The target is a DUF943 family protein from Enterobacterales.

Target sequence: MKIIAVYSDGSYADVLVKNFPLTDNSKIKWWQKNIPMMKKRFNVPEPSENGVFHVSFWNFDDGYKPAGKEDLLCFNQMKSEVRCVEKKKLMEVKKNKNGEVSILTDDAYVLSKKSTFIKRE

Starting minibinder sequence: GLSLYYRDDDGDRYYFTIRRRPDPDDESRTVWELEGRKDPKNGRVTWAPELYESEAAAFAAAEALVRQHTTASYRLVSRRDN

This is the structural model for those sequences.
């Protein structure tokens, strides 16, 4: 598993990764273990004034792709023709205005009072 | 290590460090680790560390990152060896 780069704007961050953990349990464990590193190295999450943040993890195994194709996430900060990645979101971590932290994969998980993520429904 | 600071005409700032370190796969070899970030008015980019076979290769990679992330003219403001 390797982080390539983090593109952030306010409380929103896009993290490009290679060889990300495959199962929901391993994805959640990775996030919990690596929160201190993500904050120190990348200043992520960076909550808004209301405590809100969004951190999305995108598959970078195929690298950057040219702009103009459908289903691409493109970074306007890049000024080369090759400035997009496939819209293959692996995980999203967010905190809402009520302080609730959740993780979205194919399923949804909410952080409990005991600091464990519990599958919603 | 070598510290690099670039600015562009959009007001964005680019910071890099290049550090000599042992190759993690062969401690008898030396590699150069590039770290960097773009601190823009709108949206930040932070690059994960990367290893290069020479200081010149790491330096060229830093300049390529600047070129990829600006539409404006840019300049190397400072270059410091520490």
């Amino acid at each position: 598993m390797k982080i390539i780069a983090v593109y952030s704007d306010g409380s929103y961050a896009d993290v490009l990764v290679k060889n990300f953990p495959l199962t929901d349990n391993s994805k959640i464990k990775w996030w919990q273990k690596n929160i201190p590193m993500m904050k120190k190295r990348f200043n992520v999450p960076e909550p808004s004034e209301n405590g809100v943040f969004h951190v999305s993890f995108w598959n970078f195994d195929d690298g950057y792709k040219p702009a103009g194709k459908e289903d691409l996430l493109c970074f306007n900060q890049m000024k080369s023709e090759v400035r997009c990645v496939e819209k293959k979101k692996l995980m999203e971590v967010k905190k809402n205005k009520n302080g609730e932290v959740s993780i979205l994969t194919d399923d949804a998980y909410v952080l409990s009072k005991k600091s464990t993520f519990i599958k919603r429904e | 290590g070598l510290s690099l600071y670039y600015r562009d005409d959009d007001g964005d700032r680019y910071y890099f460090t290049i550090r000599r370190r042992p190759d993690p796969d062969d401690e008898s070899r030396t590699v150069w680790e590039l770290e960097g970030r773009k601190d823009p008015k709108n949206g930040r980019v932070t690059w994960a560390p990367e290893l290069y076979e020479s200081e010149a290769a790491a330096f060229a990679a830093a300049e390529a990152l600047v070129r990829q992330h600006t539409t404006a003219s840019y300049r190397l403001v400072s270059r410091r060896d520490n």

All structures and outcomes here are computed predictions, untested by experiment.

Does swapping E to D at position 50 make the starting design, our first parent, a better or a worse binder?

Neither; predicted binding stays comparable. The binder's E50, on strand 5, forms a salt bridge with target K2, and the shorter D50 forms it too. Either acid apparently reaches the flexible lysine. The parent stays.

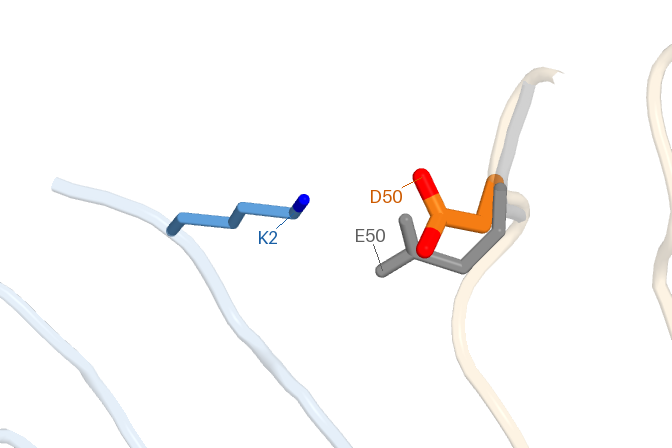
E to D at position 50 beside target K2, with the old side chain gray, the new one orange and the target blue. Only one of the repeated predictions is pictured each time, with dashes for its possible hydrogen bonds; the description keeps to bonds found in a majority of the models.

Is the interaction likely to be reinforced by A to S at position 48?

No, it is predicted to weaken. The binder's loop residue A48 rests against target I3 and I4 and pairs its backbone with I4. Serine keeps the I4 contacts but trades packing against I3 for a hydrogen bond to its backbone. Although binder Q68 gains contact with target M78, a hydroxyl probably suits these isoleucines less well than a plain methyl group. A48 is retained.

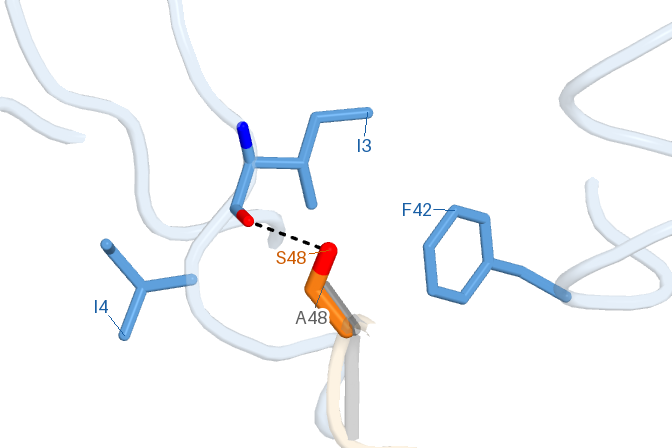
A to S at position 48, with target I3, I4 and F42.

Does T to M at position 30 damage binding?

It doesn't; predicted binding improves greatly. Neither residue at this strand 3 position makes lasting contact with the target. Elsewhere, binder D12 gains a salt bridge with target K79 and binder Q68 settles against target Y64, while binder R44 and T71 lose contacts with target E46 and K79, respectively. Methionine may act through the binder's own fold, but the contacts do not establish how. This candidate becomes the parent.

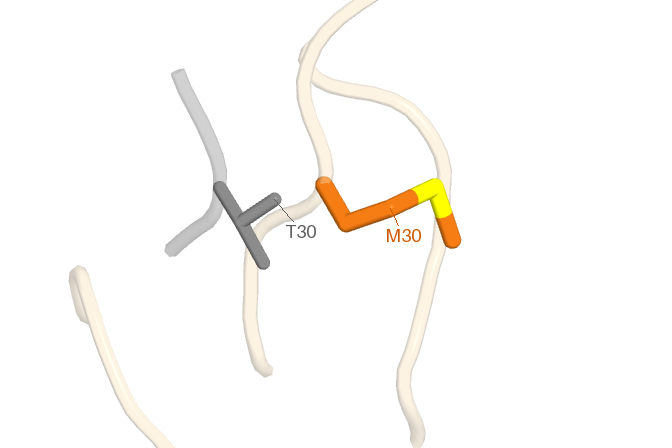
T to M at position 30, with no target residue near enough to draw.

Imagine a candidate that differs from the parent only by K to D at position 38, E to Q at position 50 and Q to E at position 68. How would its affinity compare?

Its predicted affinity is far lower. In the parent, K38 hydrogen-bonds to the backbone of target Q77, E50 pairs with target K2, and Q68 lies against target Y64 and M78. The candidate cannot be placed reliably on the target, so its contacts are unknown. Losing a donor at 38 or partly burying a charge at 68 could each be costly. The swaps are dropped.

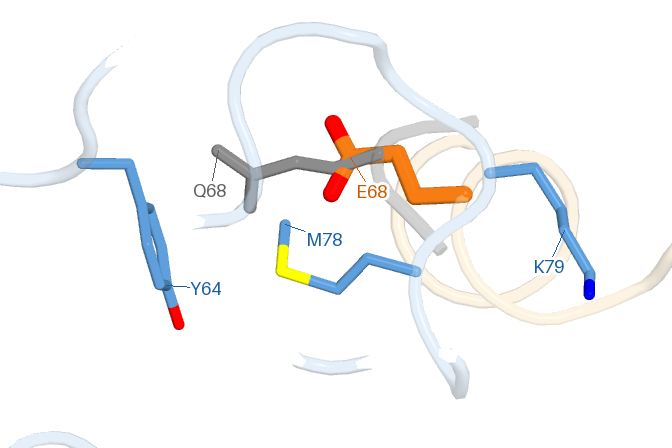
Q to E at position 68, with target Y64, M78 and K79.

Does T to V at position 46 compromise binding relative to the parent?

Yes, modelled binding suffers badly. On binder strand 4, valine keeps threonine's backbone pairing with target V6 and its packing against F42, so the local contacts do not explain the drop. Farther off, binder R44 gains bonds to target F42 and E46, but binder D12 loses its bridge to target K79 and binder Q68 leaves target Y64. Those losses may matter more. The parent stands.

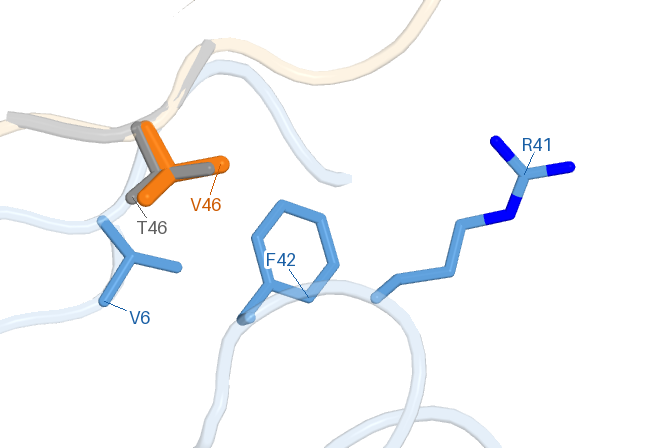
T to V at position 46, with target V6, R41 and F42.

Does W to F at position 47 make a better or a worse binder?

A much worse one, by prediction. The binder's W47, on strand 4, only grazes target I4, A5, Y7 and F42, and the smaller ring no longer reaches A5 or Y7. Binder Q68 also loses target Y64 and S80, and binder K38 approaches the like-charged target K79, though binder E33 gains a salt bridge with target R41. Tryptophan's bulk may help set the docking geometry, and it stays.

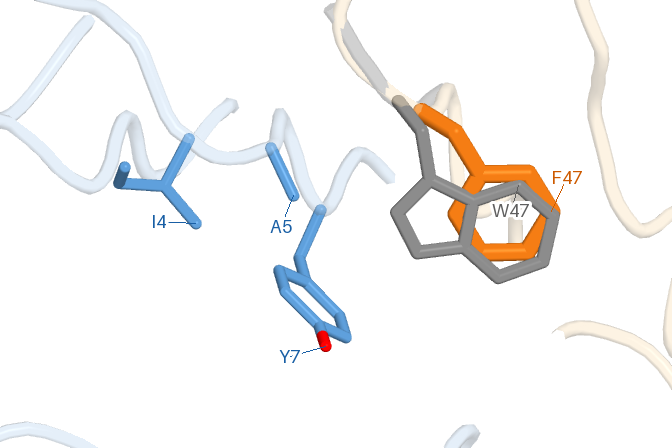
W to F at position 47, with target I4, A5 and Y7.

Are T to V at position 46, E to Q at position 50 and D to R at position 81 likely to reinforce the interaction?

No, they are expected to undermine it severely. Binder V46 keeps its contacts with target V6 and F42, Q50 turns the salt bridge with target K2 into a hydrogen bond, and position 81, on strand 6, has no stable target contact either way. As with valine alone, binder R44 gains bonds while D12 and Q68 lose target K79 and Y64, which suggests a shared cause without proving one. The candidate is set aside.

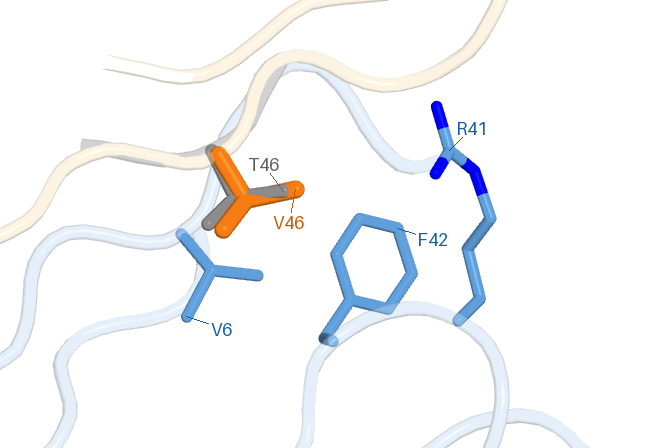
T to V at position 46, beside target V6, R41 and F42.

Do D to Y at position 12, K to T at position 38 and Q to L at position 68 damage binding?

They do; computed binding falls sharply. Binder Y12, on strand 2, touches target K79 but cannot replace aspartate's salt bridge, and the short T38 loses lysine's bond to the backbone of target Q77. On the helix, L68 preserves glutamine's contacts with target Y64, M78 and S80. The lost polar contacts are plausible causes, though neither is isolated. The parent is unchanged.

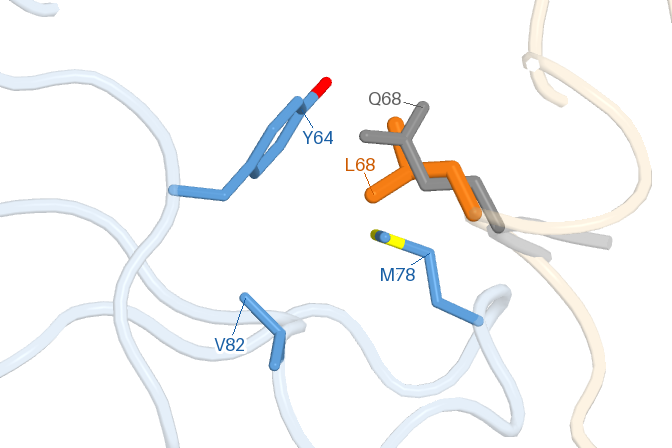
Q to L at position 68, with target Y64, M78 and V82.

Suppose the parent takes P to T at position 40, T to V at position 46 and E to Q at position 50. How would its affinity compare?

Predicted affinity is higher. The binder's loop residue P40 lies against target Q77, whereas T40 only brushes Q77 and K79. V46 keeps the strand contacts, Q50 hardly reaches target K2, and binder R44 gains bonds to target E46 and the backbone of F42 and N43. Unlike the earlier V46 candidates, this one keeps the salt bridge to target K79 and the packing on Y64. Removing proline may let the loop accommodate valine, but that swap is not tried alone. All three carry forward.

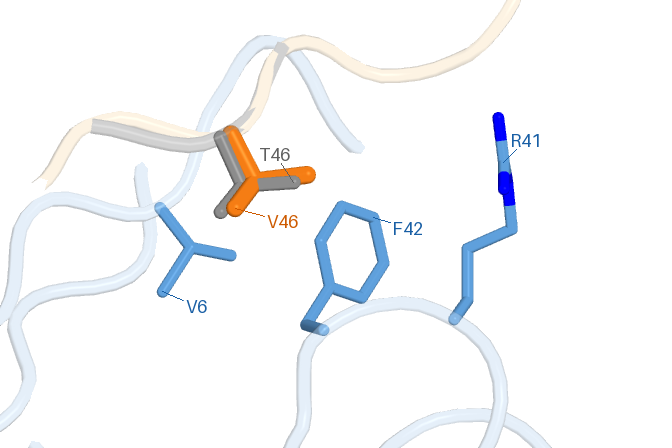
T to V at position 46, near target V6, R41 and F42.

Does H to L at position 69 compromise binding relative to this parent?

Yes, the predicted loss is large. The binder's helix residue H69 hydrogen-bonds to target Y7 and sits against M78. Leucine keeps the M78 contact but has no polar group for the tyrosine, and packing also fades between binder A48 and target I3 and I4, and between binder D12 and target K79. Histidine seems to anchor the wider interface, and it is kept.

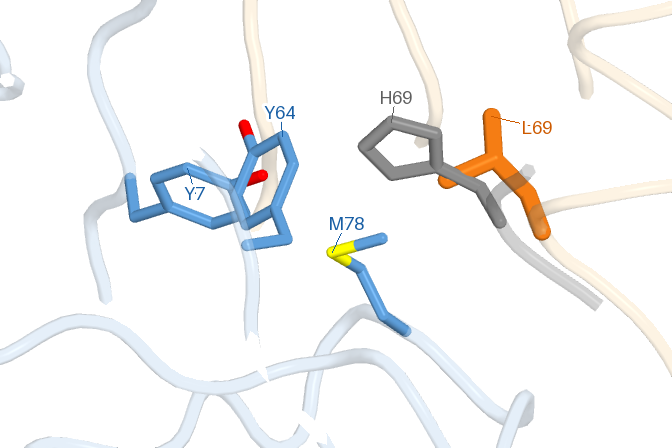
H to L at position 69, with target Y7, Y64 and M78.

Would R to I at position 44 give a better or a worse binder?

Neither; the two are comparable in the model. Binder R44, on strand 4, forms a salt bridge with target E46 and hydrogen bonds to the backbone of F42 and N43. Isoleucine gives these up and keeps only the backbone pairing with target S8. Arginine's side-chain bonds may therefore add little, or isoleucine's preference for strands may compensate. The parent keeps R44.

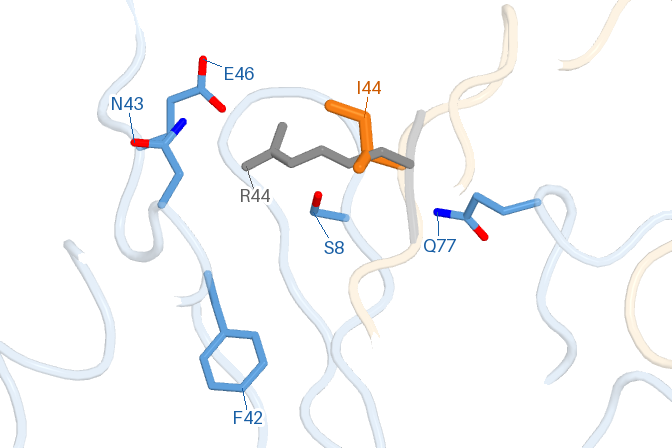
R to I at position 44, with target S8, F42, N43 and E46.

Is D to E at position 12 likely to reinforce the interaction?

No, it is predicted to weaken it greatly. Either acid touches target K79 and forms a salt bridge with it, but binder T70 and T71 lose their backbone pairing with target M78 and K79. The extra methylene may preserve the bridge at the price of shifting this target loop. D12 remains.

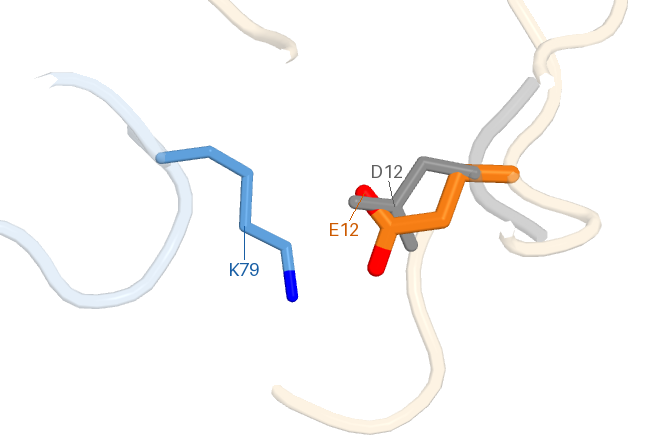
D to E at position 12, with target K79.

Is binding damaged by D to Q at position 10, R to E at position 44 and V to T at position 45?

It is; predicted binding suffers heavily. In the parent, D10 skims target K79, R44 pairs with target E46, and V45 nestles against target Y7 and Q77. No dependable bound arrangement emerges for the candidate. Repulsion between binder E44 and target E46, or a hydroxyl on valine's packing surface, could contribute, but both are conjecture. None of the swaps is kept.

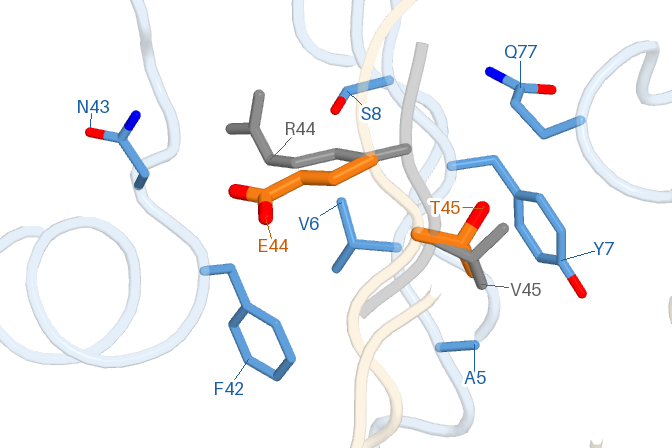
R to E at position 44 and V to T at position 45, laid onto the parent's pose, with target V6, Y7, S8 and Q77.

Picture the parent with E to L at position 35, R to E at position 44 and Q to I at position 68. How would its affinity compare?

Computed affinity is much lower. Binder L35 comes just within reach of target R41, and E44 retains only the backbone pairing with target S8 while placing an acid near E46. I68 loses glutamine's contact with target Y64 and its bond to S80, and binder T70 and T71 come unpaired from target M78 and K79. Charge repulsion and a branched residue ill suited to a helix are both possible causes. The parent holds.

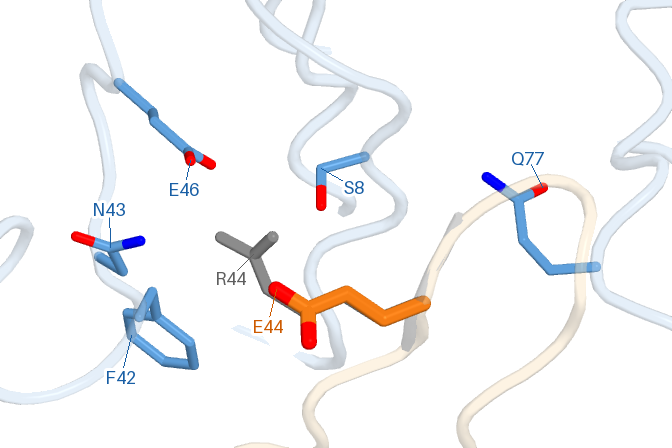
R to E at position 44, with target S8, F42, N43 and E46.

Does E to Y at position 35 compromise binding relative to the parent?

Yes, and by a wide predicted margin. Binder E35, on strand 3, has no persistent target contact, and tyrosine merely grazes target R41, so the contacts explain little. An acid near that arginine may offer a longer-range attraction that tyrosine lacks. E35 stays.

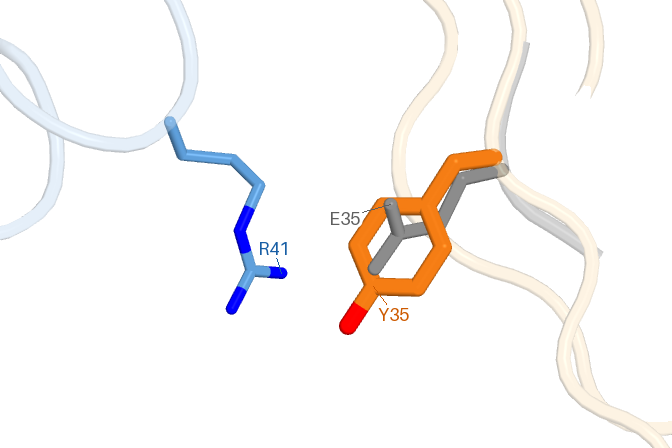
E to Y at position 35, with target R41.

Do D to G at position 10, D to F at position 12 and R to K at position 44 make a better or a worse binder?

A far worse one, as modelled. Binder K44 keeps the pairing with target S8 and the bridge to E46, though not arginine's bonds to the backbone of F42 and N43. G10 and F12 both fall away from target K79. Leaving that lysine without its acidic partners is a likely cost, although the swaps are not separated. The candidate is discarded.

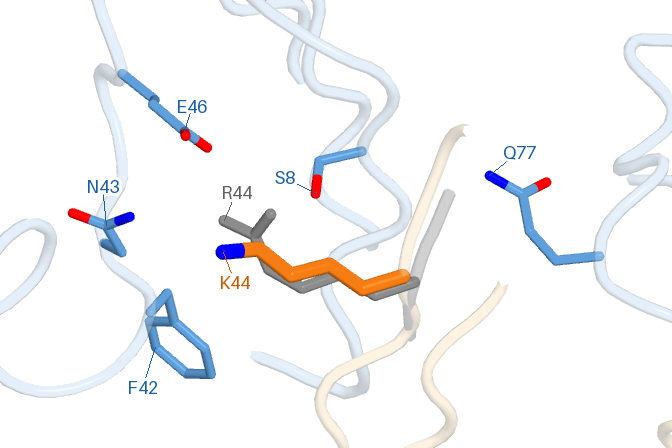
R to K at position 44, with target S8, F42, N43 and E46.

Is the interaction likely to be reinforced by T to D at position 71?

Yes, it is predicted to strengthen. The binder's loop residue T71 pairs its backbone with target K79 and rests on S80. Aspartate keeps both contacts and adds hydrogen bonds to target S80 and the backbone of E81, probably because a carboxylate readily accepts bonds from hydroxyl and amide groups. Binder D10 and W47 gain packing on target K79 and A5, while binder A48 loses packing on target I4 and binder Q68 its bond to target S80. The swap is adopted.

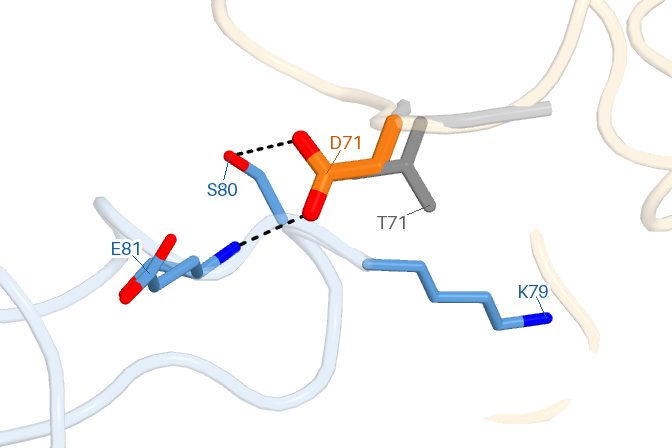
T to D at position 71, with target K79, S80 and E81.

This candidate is the best overall and is predicted to bind far better than the start, with a confidently modelled interface. It carries M30, T40, V46, Q50 and D71.

Final sequence: GLSLYYRDDDGDRYYFTIRRRPDPDDESRMVWELEGRKDTKNGRVVWAPQLYESEAAAFAAAEALVRQHTDASYRLVSRRDN

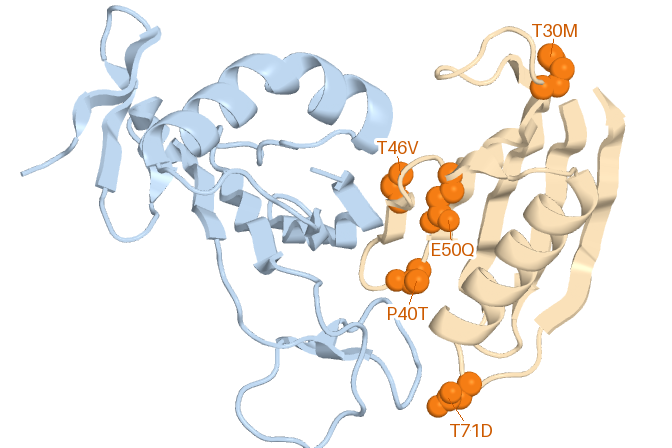
The final complex, with the target pale blue, the binder pale orange and side chains that differ from the start as orange spheres.

The predictions favor a binder that pairs its backbone at 44, 46 and 48 with target S8, V6 and I4. Along this stretch they prefer bulky tryptophan at 47 and small, nonpolar alanine at 48, with V45 covering target Y7. Position 44 accepts arginine or isoleucine, while both candidates with glutamate there fare poorly. Valine at 46 succeeds only in the company of T40 and Q50.

They also favor a firm hold on the target loop from Q77 to E81: a short acid at binder position 12 for target K79, a long donor at 38, histidine at 69 spanning target Y7 and M78, and aspartate at 71. Binder Q68 rests on target Y64, binder E35 ends up paired with target R41, and M30 helps without a steady contact. The changes to avoid include lengthening or removing the acid at 12, shrinking the ring at 47, adding a hydroxyl at 48, placing tyrosine at 35 and giving up the hydrogen bond at 69.